Scientist: The target is the HSR domain of interferon-induced protein 75 from Mus caroli: MFTLTKALEKALLQHFIYMKVNIAYAINKSFPFFETLRDNSFITERMYKESLEACQNLVPLSKVVHNILTSLEQTFQPSVLLTLFSQVNLREYPSLVAIFRSFRNVGY

The starting antibody Fv, numbered sequentially along its heavy (HC) and light (LC) chains, is: VH: QVQLQESGPGLVKPSQTLSLTCSFSGFSLSTEGEEVGWIRQPSGKGLEWLAHIDWDDNKIYNPSLKSRLTISKDTSKNQVSLKITSVTAADTAVYFCAREDDTSSAFDSWGQGTLVTVSS VL: DIQMTQSTSSLSASVGDRVTITCRASQSVHHMLNWYQQKPGKAVKLLIYWQSDLQSGVPSRFSGSGSGTDYTLTISSLQQEDFATYFCQQQLLFPLTFGQGTKLEIK

Backbone model:
Amino acid sequence: MFTLTKALEKALLQHFIYMKVNIAYAINKSFPFFETLRDNSFITERMYKESLEACQNLVPLSKVVHNILTSLEQTFQPSVLLTLFSQVNLREYPSLVAIFRSFRNVGY
Amino acid sequence: QVQLQESGPGLVKPSQTLSLTCSFSGFSLSTEGEEVGWIRQPSGKGLEWLAHIDWDDNKIYNPSLKSRLTISKDTSKNQVSLKITSVTAADTAVYFCAREDDTSSAFDSWGQGTLVTVSS
Amino acid sequence: DIQMTQSTSSLSASVGDRVTITCRASQSVHHMLNWYQQKPGKAVKLLIYWQSDLQSGVPSRFSGSGSGTDYTLTISSLQQEDFATYFCQQQLLFPLTFGQGTKLEIK
Repeated sequence: MFTLTKALEKALLQHFIYMKVNIAYAINKSFPFFETLRDNSFITERMYKESLEACQNLVPLSKVVHNILTSLEQTFQPSVLLTLFSQVNLREYPSLVAIFRSFRNVGY
Repeated sequence: QVQLQESGPGLVKPSQTLSLTCSFSGFSLSTEGEEVGWIRQPSGKGLEWLAHIDWDDNKIYNPSLKSRLTISKDTSKNQVSLKITSVTAADTAVYFCAREDDTSSAFDSWGQGTLVTVSS
Repeated sequence: DIQMTQSTSSLSASVGDRVTITCRASQSVHHMLNWYQQKPGKAVKLLIYWQSDLQSGVPSRFSGSGSGTDYTLTISSLQQEDFATYFCQQQLLFPLTFGQGTKLEIK
């Protein structure tokens, strides 16, 4: 579904790239960041399992998250932002609220 | 305790500039994430969002009024100002300022409102 | 712009009634939907944010539901102090937009 202009989609992607580090640091626990992305088909079951294994092997969570965000960048679908800033994620990751508001500004 | 209070001229003549001030306490626009918005309500009608200003001096305007609106802040005085140029009777309304909460991203604290009447 | 429509401008009810107020968006607002209460001479009060989350200090008889384009505010047992005008508001995209309001009146 392409209800967005090409210009807006490009602006959202550029802002996503700009904010990747901030998003990664906002994700301070693994659940439900990886699960919401997997359940909405933005990452594969393999990517999900590899991410959890990396956390289990003491790779810092923010680095694991940043790697996932980089994968999302490569196949960027603006709808991923609806999952990232879903109600459950905003509740579980309060630092995401300010980041969500910054994306709202881009669309304007 | 967050509190906001609007002040304005009460009566403004058509074609003049309407100037409004929001004075607030309990938070500061020097604090990351804080935002203040202006909303108006004509008598017996719905609410219309006008403009937003945040801690980082980002300003967002309702596009239907953008050419006539100017929002600004004075962080040291805990004040936000709104100017509306070239007013008409359609600008007669109660004007509110409100804080957008950084946890819920909703207007969680509102002023009481100030009535502005545009009349010759 | 996202248009918010409250199809009922005025609703009459009695104390103790269960009341439902509806709000429809012109496109999906993805649970980014707030409800406010306005009484004459008082500051506007936030009731519900993110479709269903109850603001601190708001009585539990208030609840929100809905998804996509269709949202509701429910008051499970109406109290005397609940007679007011109720507005929905979307916060997904600028310009932020409100419904035109539903006035809840004593029957």

Colleague: All structures and outcomes here are computed predictions, not measurements.

Scientist: How would LC Met32 to Glu change the interaction?

Colleague: It is predicted to weaken it. Methionine rests against the target's Leu90 and Phe100, whereas glutamate yields no reliable pose. A charge probably suits that hydrophobic patch poorly. The starting design remains the template.

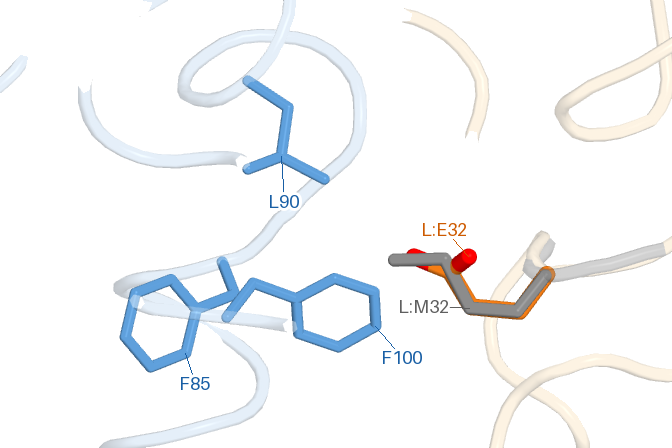
LC Met32 (gray) to Glu (orange), with target Phe85, Leu90 and Phe100 (blue). Here and below, any dashes link polar atoms that lie close in one sampled model; the text counts only contacts that most of the models share.

Scientist: How do LC His31 to Asn, Gln91 to Glu and Phe94 to Leu look for binding?

Colleague: Very promising: predicted binding improves greatly, and this becomes the template. Asn31 lies against target Gln87 and hydrogen-bonds to it, where histidine had no steady contact. Glu91 keeps a backbone hydrogen bond with target Arg104. Leu94 gives up target Asn105 but still meets Arg104 and Tyr108, adding a backbone hydrogen bond with the latter. This round cannot apportion the credit.

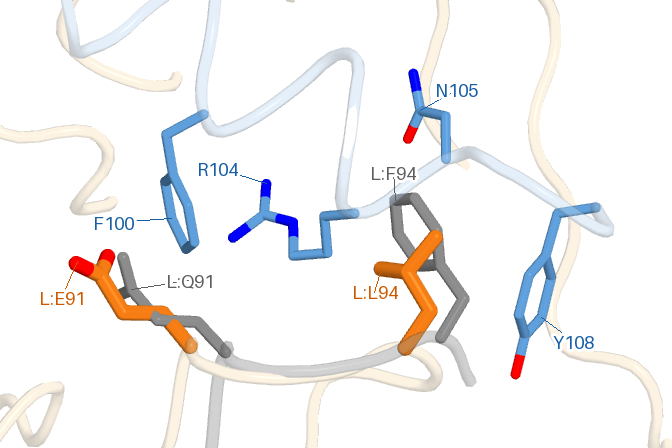
LC Phe94 to Leu and Gln91 to Glu, with target Phe100, Arg104, Asn105 and Tyr108.

Scientist: Is reverting LC Glu91 to Gln favourable or unfavourable?

Colleague: Neither; it looks neutral in the predictions, so the template stands. Either residue makes the backbone bond with target Arg104, suggesting the previous gain comes from LC Asn31, Leu94 or both.

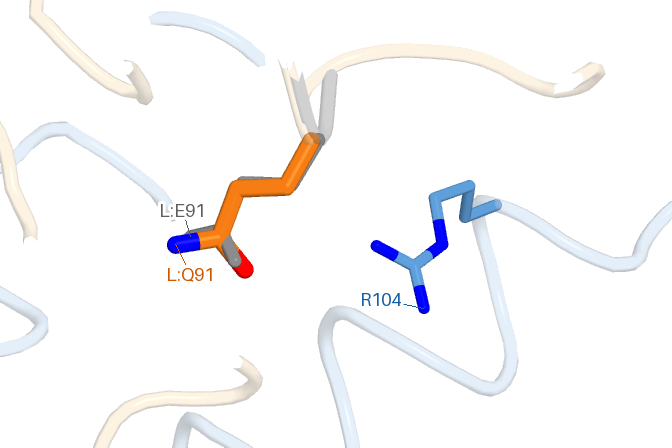
LC Glu91 to Gln, with target Arg104.

Scientist: Would LC Leu93 to Asp help or hurt?

Colleague: Neither, really, as modelled, and leucine stays. It only grazes target Arg104, while aspartate touches target Met1 and hydrogen-bonds to its backbone. A chain end may be too mobile to offer much grip.

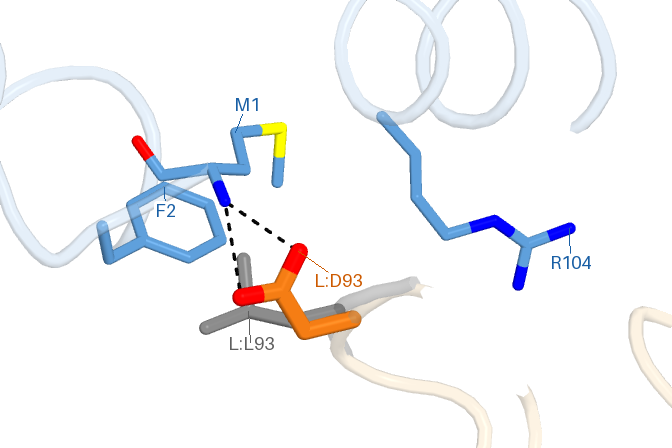
LC Leu93 to Asp, with target Met1, Phe2 and Arg104.

Scientist: How would LC Leu93 to Thr change the interaction?

Colleague: No real change is expected, so the template holds. Threonine, like leucine, just brushes target Arg104, which suggests a peripheral position.

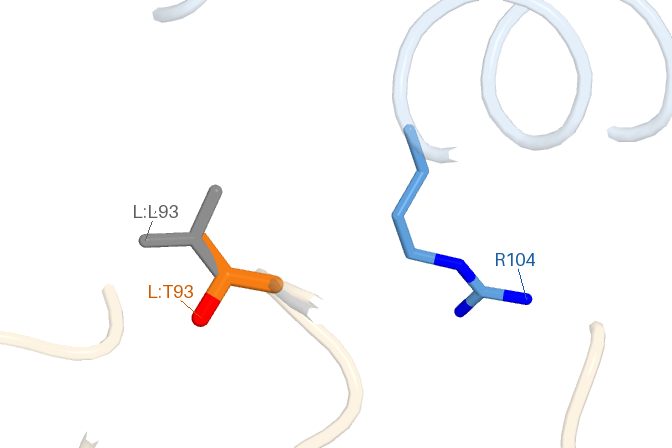
LC Leu93 to Thr, with target Arg104.

Scientist: How does HC Gly33 to Asn, in CDR-H1, look?

Colleague: Promising: computed binding improves, and the edit joins the template. The backbone hydrogen bond with target Arg101 survives, and the new side chain reaches target Ala98, perhaps filling space that glycine leaves empty. LC Met32 also shifts from target Phe100 to Gln87, but that happens in neutral rounds too.

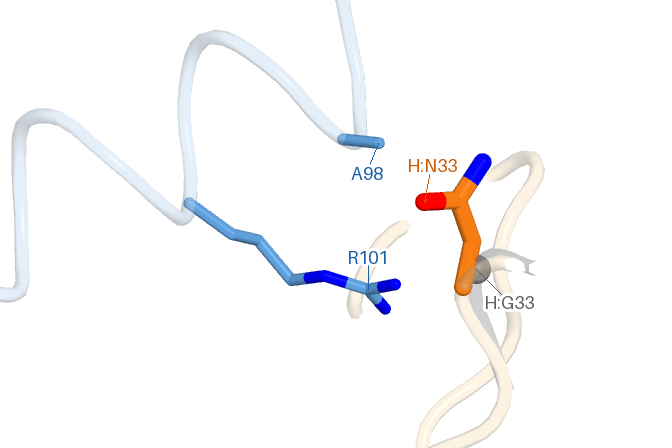
HC Gly33 to Asn, with target Ala98 and Arg101.

Scientist: On this template, is LC Glu91 to Gln favourable or unfavourable?

Colleague: Again the prediction is neutral, and glutamate stays. The backbone bond with target Arg104 persists. LC Gln27 and His30 pick up target Phe2 while LC Asn31 loses its packing against target Gln87, with no net benefit.

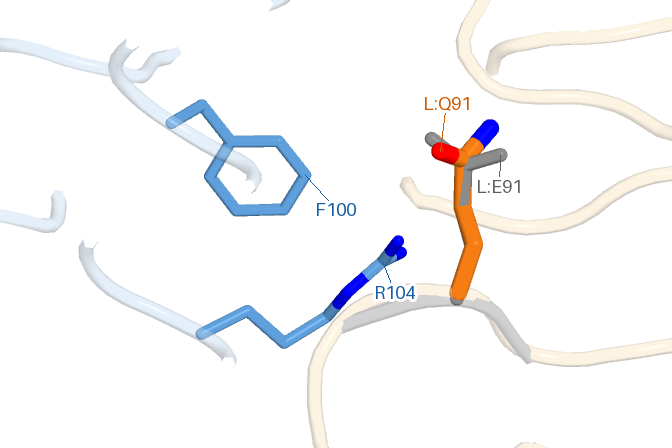
LC Glu91 to Gln, with target Phe100 and Arg104.

Scientist: Would HC Thr103 to Ser, with LC Ser52 to Asp and Glu91 to Gln, help or hurt?

Colleague: Neither, by the predictions, so none is kept. HC Ser103 still skims target Val97, and LC Gln91 retains its backbone bond. LC Asp52 turns a hydrogen bond with target Arg91 into a salt bridge and also bonds to Gln87. HC Asp102 gains a salt bridge to target Arg101, but HC Asn33 leaves target Ala98, possibly offsetting the gains.

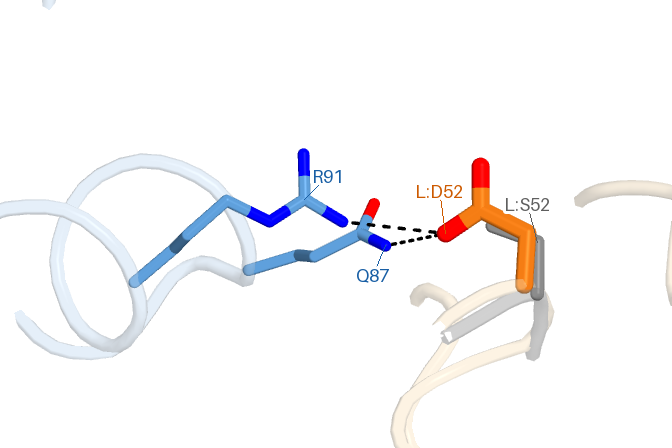
LC Ser52 to Asp, with target Gln87 and Arg91.

Scientist: How would HC Asn33 to Asp, Glu35 to Arg and Ser105 to Gly change the interaction?

Colleague: They are predicted to weaken it sharply, and are dropped. Glu35's salt bridge with target Arg101 gives way to a positive charge beside target Arg101 and Arg104. Repulsion is a plausible cause, though Asp33 also loses target Ala98, and Gly105 hardly reaches Arg101, which serine sat against.

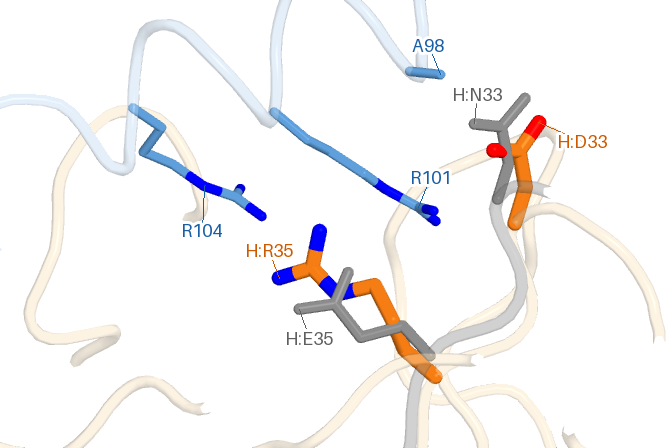
HC Asn33 to Asp and Glu35 to Arg, with target Ala98, Arg101 and Arg104.

Scientist: How do HC Asn33 to Val, Glu35 to Trp and Glu100 to Leu look?

Colleague: Very poor; modelled binding deteriorates greatly, and the template is unchanged. The glutamates paired with target Arg101 and Arg104, and Asn33 met target Ala98 and Arg101. The variant has no dependable pose, perhaps because hydrophobic replacements leave those arginines without their acidic partners.

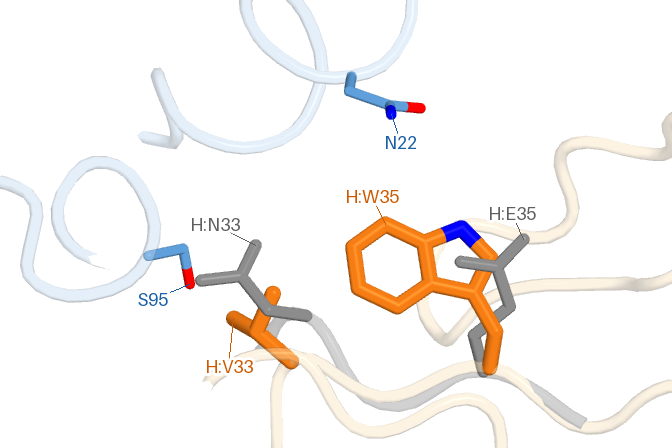
HC Asn33 to Val and Glu35 to Trp, with the old binder laid onto the new pose, and target Asn22 and Ser95.

Scientist: Are HC Glu35 to Tyr and Asp54 to Leu, with LC Ser52 to Asn, favourable or unfavourable?

Colleague: Slightly favourable as computed, making this the template. HC Tyr35 gives up the salt bridge but lies against target Arg101 and hydrogen-bonds to Asn105. HC Asp102 now pairs with that arginine, which may compensate. HC Leu54 grazes target Asn105, where aspartate had no stable contact, and LC Asn52 bonds to target Gln87 as well as Arg91. No single edit can claim the gain.

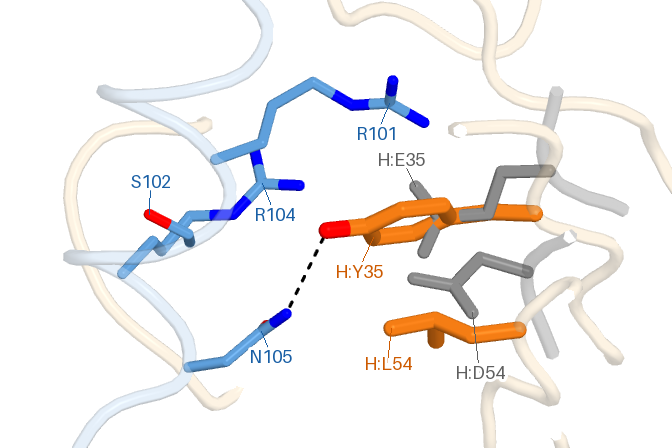
HC Glu35 to Tyr and Asp54 to Leu, with target Arg101, Ser102, Arg104 and Asn105.

Scientist: Would HC Tyr35 to Gln, with LC His30 to Glu and Leu94 to Gln, help or hurt?

Colleague: Hurt, the predictions say, so the template stays. LC Glu30 still meets target Leu82, and LC Gln94 keeps leucine's contacts while bonding to target Asn105. HC Gln35, however, loses tyrosine's contacts and scarcely reaches the target arginines. HC Glu100 and Asp102 also lose their salt bridges to target Arg101, so the cost may lie there.

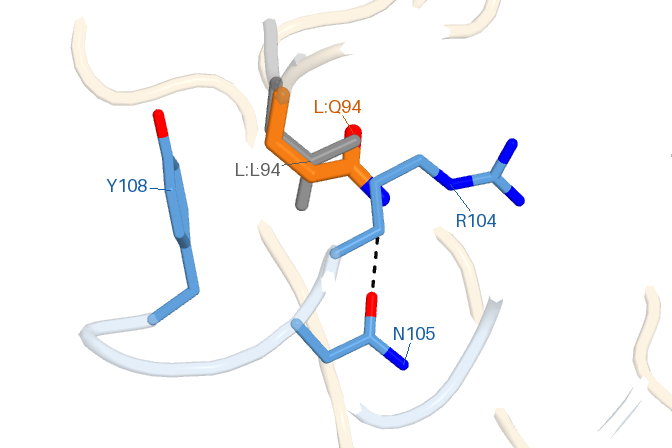
LC Leu94 to Gln, with target Arg104, Asn105 and Tyr108.

Scientist: How would HC Asn33 to Val, Ile60 to Trp and Asp101 to Glu change the interaction?

Colleague: They are expected to weaken it greatly, and are not kept. Trp60 covers target Asn105 and Tyr108 as isoleucine did, adding a bond to Asn105's backbone. Glu101 goes from a glancing contact to a backbone bond with target Arg101. But HC Val33 and Asp102 lose target Ala98, and HC Glu100 loses its packing and salt bridge with Arg101, which may outweigh those additions.

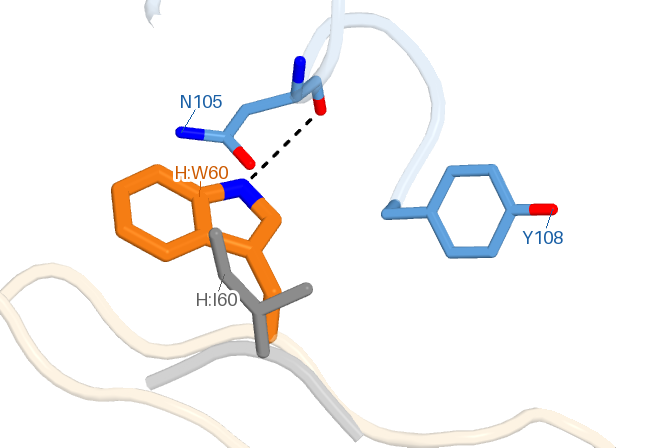
HC Ile60 to Trp, with target Asn105 and Tyr108.

Scientist: How do HC Asn33 to Asp and Asp56 to Glu, with LC Gln51 to Ala, look?

Colleague: Poor; predicted binding deteriorates, and the template stands. HC Asp33 keeps asparagine's contacts, HC position 56 has no steady contact either way, and LC Ala51 loses only a faint touch on target Gln87. That explains little, although HC Glu100 again loses its salt bridge with target Arg101.

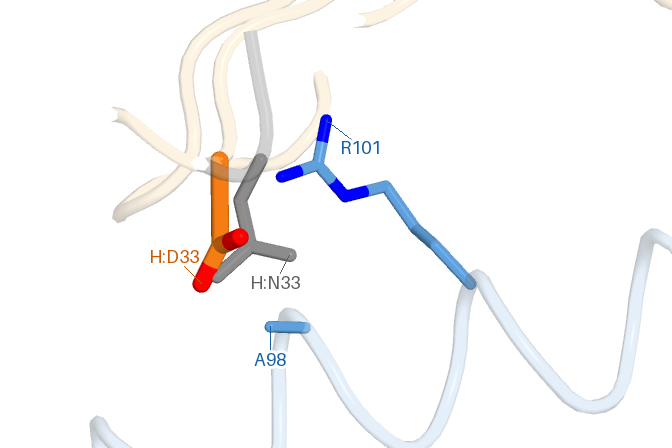
HC Asn33 to Asp, with target Ala98 and Arg101.

Scientist: Which design is best overall?

Colleague: The one with HC Asn33, Tyr35 and Leu54 and LC Asn31, Asn52, Glu91 and Leu94, predicted to bind far better than the start: VH: QVQLQESGPGLVKPSQTLSLTCSFSGFSLSTENEYVGWIRQPSGKGLEWLAHILWDDNKIYNPSLKSRLTISKDTSKNQVSLKITSVTAADTAVYFCAREDDTSSAFDSWGQGTLVTVSS VL: DIQMTQSTSSLSASVGDRVTITCRASQSVHNMLNWYQQKPGKAVKLLIYWQNDLQSGVPSRFSGSGSGTDYTLTISSLQQEDFATYFCQQELLLPLTFGQGTKLEIK

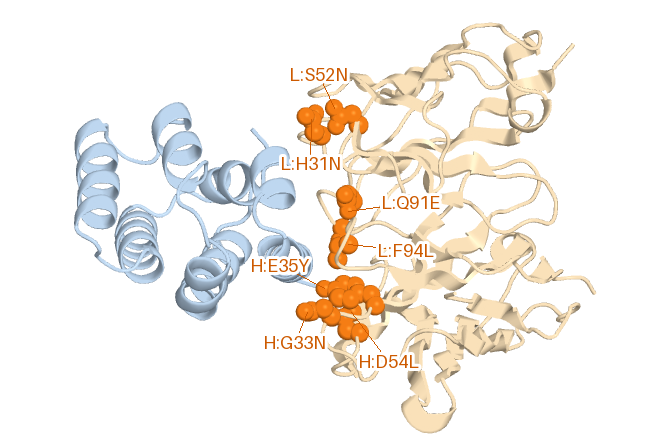
The final complex, target pale blue and binder pale orange, with side chains that differ from the start as orange spheres.

Scientist: What does this target want from a binder?

Colleague: The predictions favour acidic side chains at HC 100 and 102 around target Arg101 and Arg104, supported by asparagine at HC 33 and tyrosine or glutamate at HC 35. They favour hydrophobic LC Met32 and Trp50 over the target's Leu90 patch, and LC Leu94 and HC Ile60 against target Tyr108. Target Gln87 and Arg91 suit polar partners, here LC Asn31, Asn52 and Asp53. LC 91 and 93 tolerate the edits tried.

They argue against an acid at LC 32 and, judging from combined edits, against a positive charge at HC 35, valine or aspartate at HC 33, and stripping the target's arginines of acidic partners.